# Mutating a minibinder against a HeH/LEM domain-containing protein

Target, a HeH/LEM domain-containing protein: MKRILYFTRDFSAENIAFAKEKGLIMRNLGAYHSSDTLENADAVCGEVPERYQHLPLFDLGQGGDPKDELTKLKVDEIKAKLTALQVSFEPNAKKDELIALLVTAQEGEQDDPKDTQ

Starting minibinder: QSFLVKRFYRILKRIVKKYFTKEDISILLLIYESNPDSIADALQYVLRKKIVELLGVSPKEADRIIYNMFGGGKEAYKEAASIIIEELKNQ

Modelled complex:
């Protein structure tokens, strides 16, 4: 099993389940300090701090980015998920548009990602 | 080292007992079961939320306050966090 560090500010139950499914070790970016002892890891993902950017980046399709999982779904399946979340969409919307809507709907339950001060 | 762990444990236990909701505790237990290596990170996330709520400060200021309380003993903080979460799991 590889050690993959996932740097995030989002510790919602949904993101914890995502990290568990993909075998990611969550690290709280809010608790990160540049003087901290550098951890050993095989790869990194998320909002990767400068000191870890020399490590291999965990890629789309290897550990399962939620967006990558959505691209594998058929258009009908994506529409079903949007309907379950009560999100409106154009009946003739393109797959990319539907995925963007679904990602946005799922991200709306996270802490403010713009609070980086 | 064990002195610092005991000090951090007492502080954290008081905060958890007084201010953590059932929802907060469930998040910590979920990550403890799935990724115990991340439990200190998850505890810091919940502490940040509580400090923002209680003191009315920005999330960045809350992170600074937490760092001032525990940042000089990160290994002791991790050990204290693990002890507390193990106790919560066994309740």
């Amino acid at each position: 099993m590889k050690r993959i560090l996932y740097f995030t500010r989002d510790f919602s139950a949904e993101n914890i389940a995502f990290a568990k499914e993909k075998g990611l070790i969550m690290r709280n970016l809010g608790a990160y300090h540049s003087s901290d002892t550098l951890e050993n890891a095989d790869a990194v993902c998320g909002e990767v701090p400068e000191r870890y950017q020399h490590l291999p980046l965990f890629d789309l399709g290897q550990g399962g980015d939620p967006k990558d999982e959505l691209t594998k779904l058929k258009v009908d399946e994506i529409k079903a998920k949007l309907t379950a979340l009560q999100v409106s969409f154009e009946p003739n919307a393109k797959k990319d548009e539907l995925i963007a809507l679904l990602v946005t709907a799922q991200e709306g339950e996270q802490d403010d990602p713009k609070d980086t001060q | 080292q064990s002195f610092l762990v005991k000090r951090f444990y007492r502080i954290l236990k008081r905060i958890v007992k007084k201010y953590f909701t059932k929802e907060d505790i469930s998040i910590l237990l979920l990550i403890y079961e799935s990724n115990p290596d991340s439990i200190a990170d998850a505890l810091q996330y919940v502490l940040r939320k509580k400090i923002v709520e209680l003191l009315g400060v920005s999330p960045k200021e809350a992170d600074r306050i937490i760092y001032n309380m525990f940042g000089g003993g990160k290994e002791a903080y991790k050990e204290a966090a693990s002890i507390i979460i193990e106790e919560l799991k066994n309740q």

All structures and outcomes here are computed predictions, and experiments might show something different.

## L30H and A42Q

Q: The starting binder is the first reference. Its L30 (helix 2) rests against target A13 and I16, and its A42 (helix 3) against target F11. How do L30H and A42Q fare?

A: The design scores below the reference and cannot be placed reliably on the target. Polar side chains probably suit this hydrophobic patch poorly.

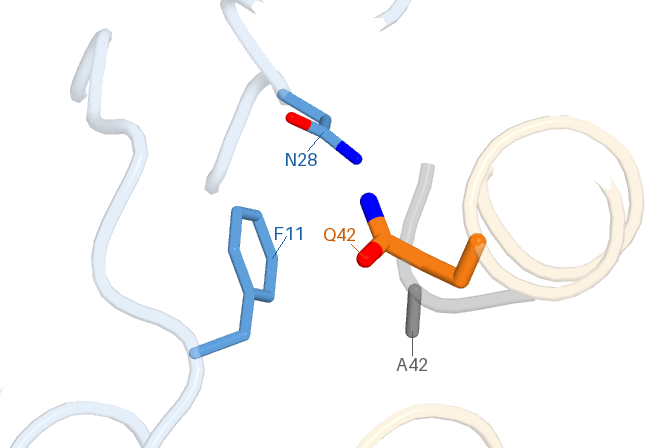
A42Q near target F11 and N28, with the old side chain gray, the new one orange and target residues blue. Each close-up shows one of several predicted models, with close polar atoms joined by dashes; some don't hold up in repeat predictions, and the text doesn't count them.

## I27M and Y45M

Q: Binder I27 (helix 2) grazes target F11 and I16, while binder Y45 (helix 3) lies against that same phenylalanine. What follows from I27M and Y45M?

A: This pair scores below the reference, with an uncertain pose. Losing contact between aromatic rings may matter, though neither mutation is tested alone.

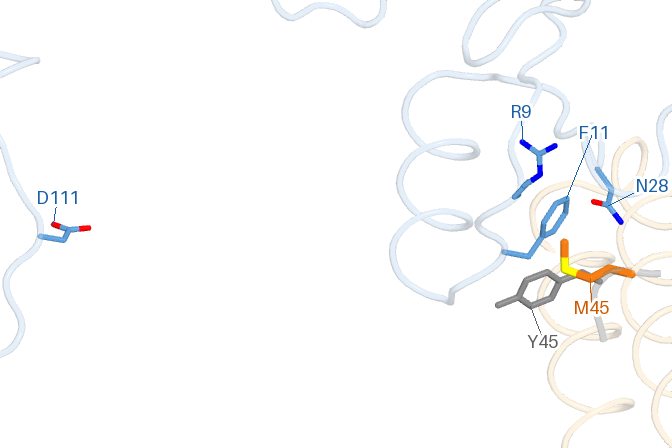
Y45M with target R9, F11 and N28.

## L30G and D41N

Q: Binder L30 touches target A13 and I16. Binder D41 (helix 3) contacts target F11, forms a salt bridge with target R27 and hydrogen-bonds with target N28. What do L30G and D41N do?

A: They score below the reference, and no dependable pose emerges. Glycine removes a hydrophobic side chain and asparagine removes the salt bridge's negative charge, so either could be responsible.

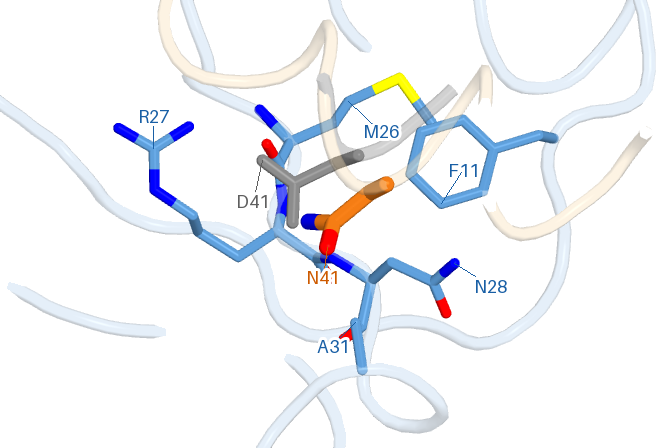
D41N overlaid on the reference pose, with target F11, R27 and N28.

## P59I and Y67E

Q: In binder helix 4, P59 has no lasting target contact and Y67 leans on target H33. How does a design with P59I and Y67E compare?

A: It scores below the reference, its placement unresolved. Glutamate may be a poor substitute for a ring against the histidine.

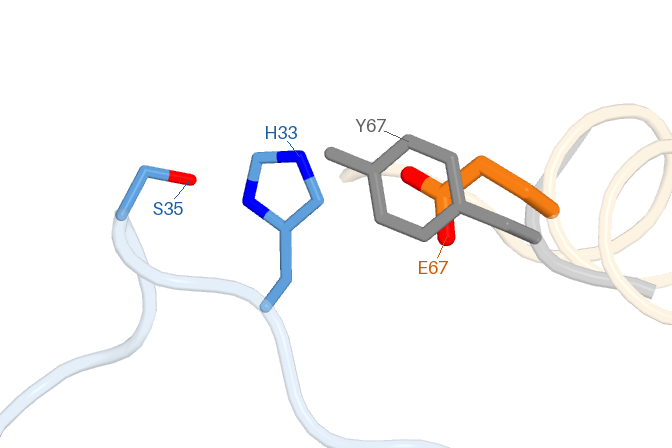
Y67E overlaid on the reference pose, with target H33 and S35.

## D41E and D63E

Q: Binder D41 engages target F11, R27 and N28, and binder D63 (helix 4) meets target G30. What happens when D41E and D63E lengthen both acids?

A: The result scores below the reference, with no trustworthy contacts to read. Both charges are preserved, which suggests that reach matters at one or both positions.

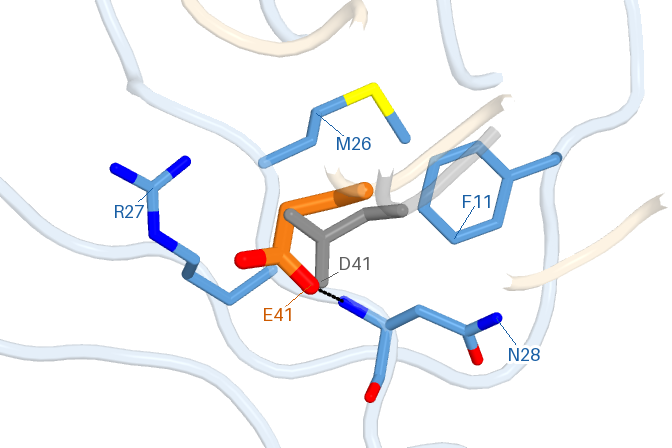
D41E beside target F11, M26, R27 and N28.

## I27L and D41L

Q: Binder I27 brushes target F11 and I16, while binder D41 makes polar bonds with target R27 and N28. Where do I27L and D41L land?

A: The design scores below the reference, which is still the starting binder. Its pose is unclear, but leucine cannot form a salt bridge, a plausible cost at position 41.

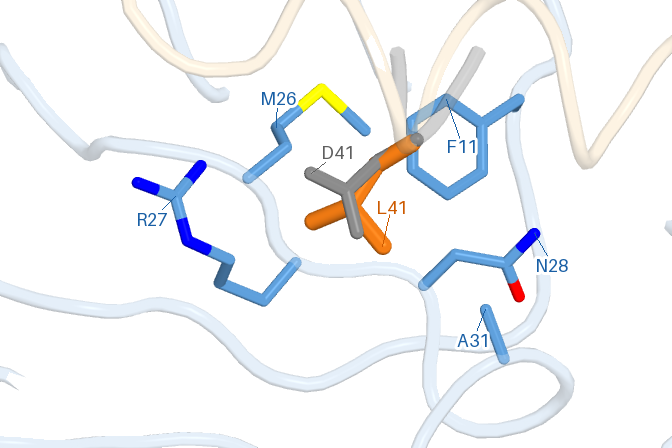
D41L overlaid on the reference pose, with target F11, R27 and N28.

## N35S and Q44Y

Q: Binder loop residue N35 hydrogen-bonds to the backbone of target L24. Binder Q44 (helix 3) hydrogen-bonds to target N28 and touches target A31. What comes of N35S and Q44Y?

A: This design scores above the reference and replaces it. Binder S35 only skims target L24 and I25, while binder Y44 covers target G30 and A31, and binder D63 loses its contact with that glycine. A broad ring against small residues may outweigh the lost hydrogen bonds, although either mutation could contribute.

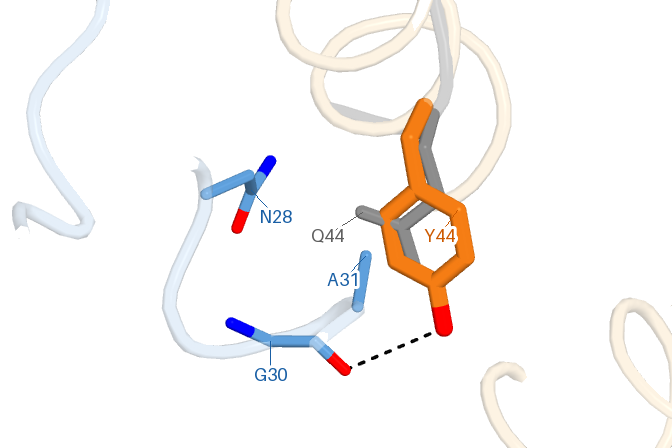
Q44Y beside target N28, G30 and A31.

## S35D and Y45F

Q: Binder S35 lightly contacts target L24 and I25, and binder Y45 adjoins target F11. How do S35D and Y45F perform?

A: They score far below the reference, without a settled pose. A new charge near hydrophobic residues could be costly, as could losing the tyrosine hydroxyl.

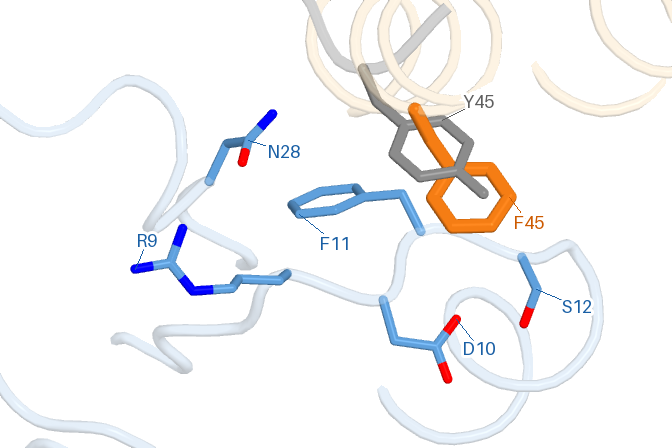
Y45F with target R9, D10 and F11.

## S38N and Y44Q

Q: Binder loop residue S38 sits against target M26 and hydrogen-bonds to its backbone, while binder Y44 covers target G30 and A31. What about S38N with Y44Q?

A: The combination scores far below the reference, and its position on the target is doubtful. Asparagine may not reproduce serine's short hydrogen-bonding reach, and restoring glutamine gives up the ring.

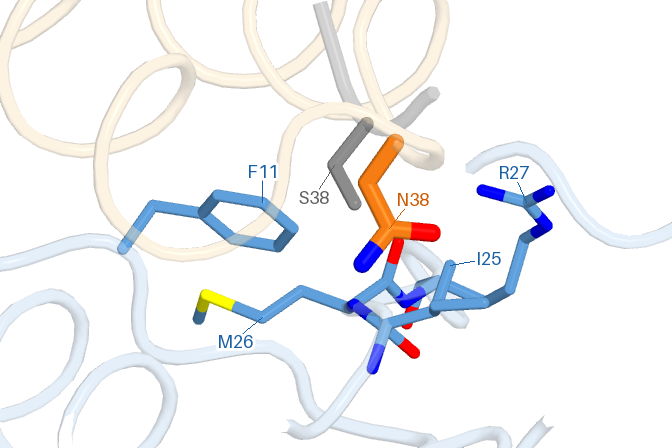
S38N overlaid on the reference pose, with target I25, M26 and R27.

## D37W and Y44V

Q: Binder loop residue D37 forms salt bridges with target R3 and R27 and touches target I25. Binder Y44 lies over target G30 and A31. What is the effect of D37W and Y44V?

A: The design scores far below the reference and lacks a reliable pose. Tryptophan cannot balance the arginines' charge, a likely penalty, and valine offers less surface than tyrosine.

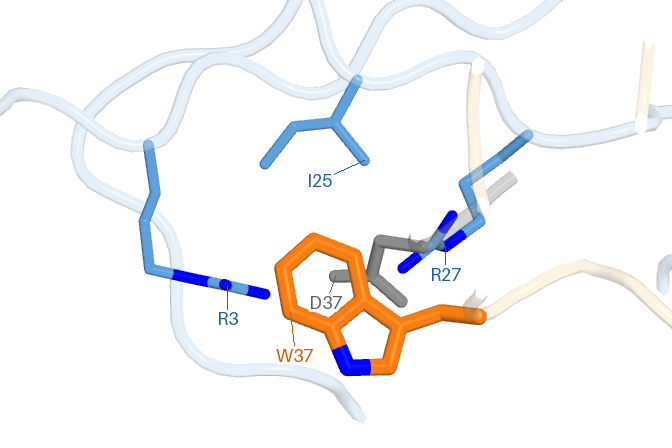
D37W near target R3, I25 and R27.

## D41T and K60T

Q: Binder D41 contacts target F11, R27 and N28, whereas binder K60 (helix 4) has no regular partner on the target. How do D41T and K60T turn out?

A: Together they score far below the reference, leaving the pose undetermined. Every design replacing D41 has lost ground, suggesting that both aspartate's charge and length matter, though each carries another mutation.

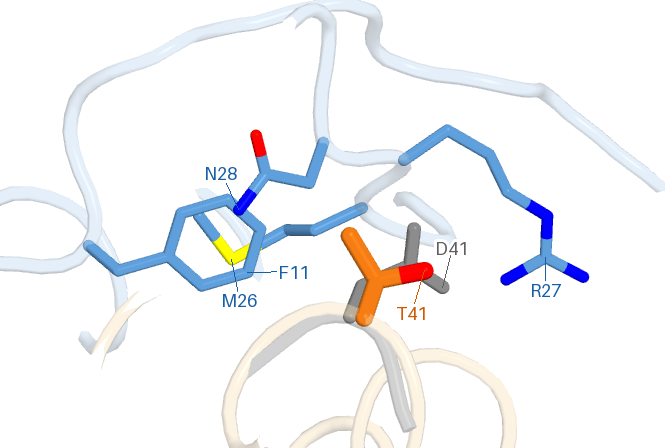
D41T overlaid on the reference pose, with target F11, R27 and N28.

## R48Q and I83K

Q: Binder R48 (helix 3) sits near target R9, another positive residue. Binder I83 (helix 5) makes no persistent target contact. What results from R48Q and I83K?

A: Scoring far above the reference, this design takes its place. Binder Q48 just reaches target R9, and binder K83 stays off the interface. Binder Y44 adds contact with target N28, and binder D63 returns to target G30. Relief of charge repulsion is a likely explanation, but an effect of I83K cannot be excluded.

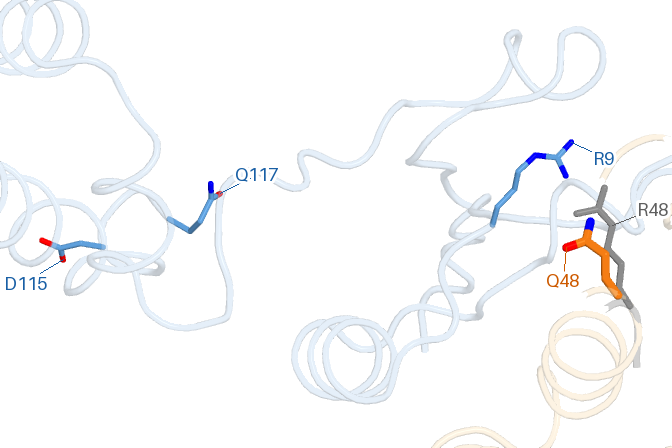
R48Q with target R9, D115 and Q117.

## L30F and I31E

Q: On binder helix 2, L30 meets target A13 and I16, and its neighbour I31 meets target F11 and I16. How do L30F and I31E compare?

A: This design scores below the reference. Each new side chain keeps only target I16, so thinner coverage of the hydrophobic patch, with a charge beside it, may explain the drop.

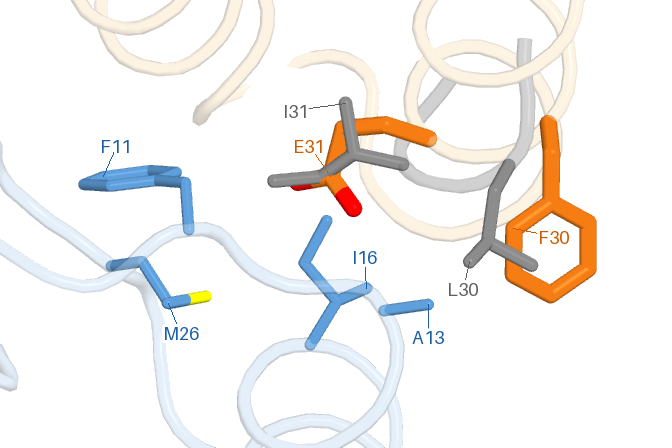
L30F and I31E with target F11, A13, I16 and M26.

## F20L and Y32K

Q: Neither binder F20, in a loop, nor binder Y32, in helix 2, consistently touches the target. What do F20L and Y32K bring?

A: The design scores above the reference and becomes the new one. Both positions remain off the interface, although binder K78 no longer sits near the similarly charged target R27. Direct contacts do not explain the gain.

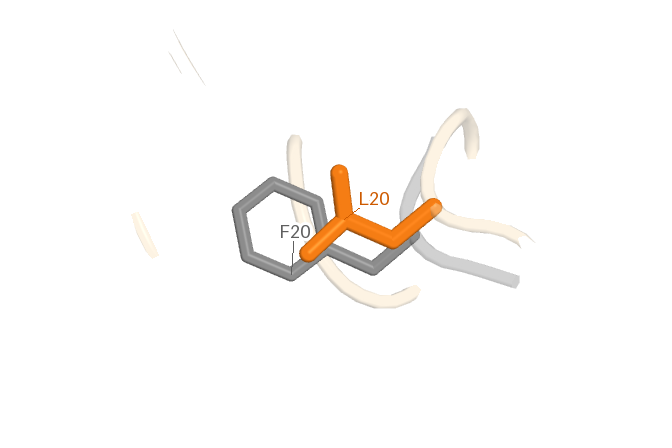
F20L, with no target residue close enough to draw.

## Y44V and Y67T

Q: Binder Y44 now contacts target N28, G30 and A31 and hydrogen-bonds to the glycine's backbone. Binder Y67 rests on target H33. Where do Y44V and Y67T lead?

A: They score far below the reference. The smaller side chains keep the same neighbours, but the hydrogen bond to target G30 disappears. Binder K74 still touches target A31 but loses its hydrogen bond there and its salt bridge with target D36, and approaches the positive target R27. The tyrosines, singly or together, may support this polar network.

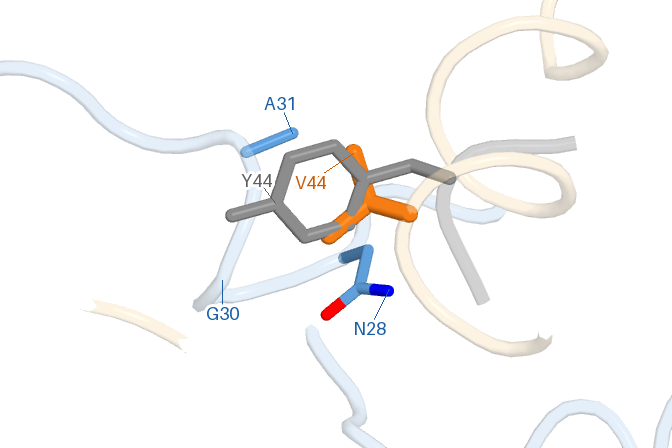
Y44V beside target N28, G30 and A31.

## L30V and S38F

Q: Binder L30 reaches target A13 and I16, and binder S38 hydrogen-bonds to the backbone of target M26. What happens with L30V and S38F?

A: The pair scores below the reference. Binder V30 has no steady hold on the target, while binder F38 touches target F11, I16 and M26 without the hydrogen bond. Binder D37 loses its salt bridge to target R3 and its backbone hydrogen bond to target R27, and nears the negative target E39. Binder D41 also loses its salt bridge. The bulky ring may push these polar partners out of alignment.

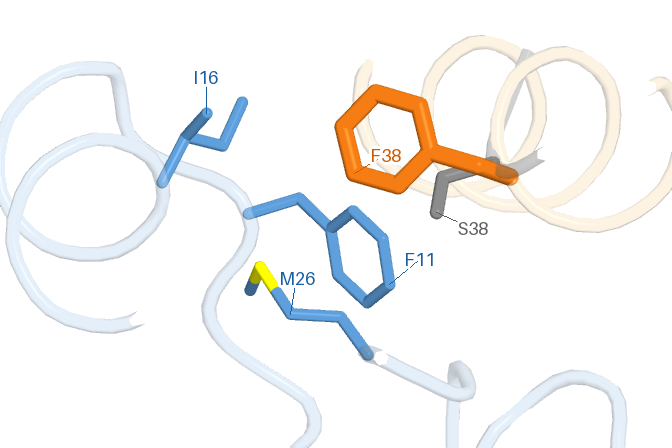
S38F with target F11, I16 and M26, the old binder overlaid on the new pose.

## What this target wants

The best design carries F20L, Y32K, N35S, Q44Y, R48Q and I83K. It scores far above the start, with a confidently predicted interface.

Final sequence: QSFLVKRFYRILKRIVKKYLTKEDISILLLIKESSPDSIADALYYVLQKKIVELLGVSPKEADRIIYNMFGGGKEAYKEAASKIIEELKNQ

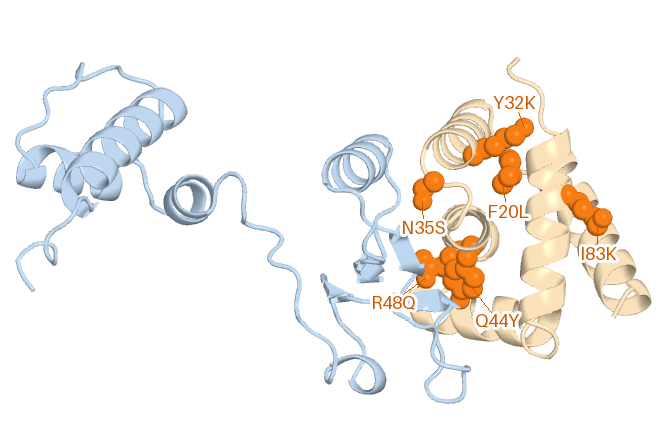
The final complex, with the target pale blue, the binder pale orange and side chains that differ from the start as orange spheres.

The predictions favor a polar centre of short binder side chains: D37 pairing with target R3 and R27, S38 bonding to the backbone of target M26, and D41 engaging target R27 and N28.

Beside it, they favor hydrophobic residues at binder I27, L30 and I31 over target A13 and I16, and a small A42 against target F11. Tyrosines appear to suit binder positions 44 (target N28, G30 and A31), 45 (target D10 and F11) and 67 (target H33). Opposite charges complete the interface, pairing binder D63 with target R9 and binder K74 with target D36.

The predictions disfavor a positive charge at binder position 48, replacement of D37 or D41, extra bulk at 38, and shortened or polar residues on the hydrophobic patch. Because the mutations come in pairs, each preference for a single position remains an inference.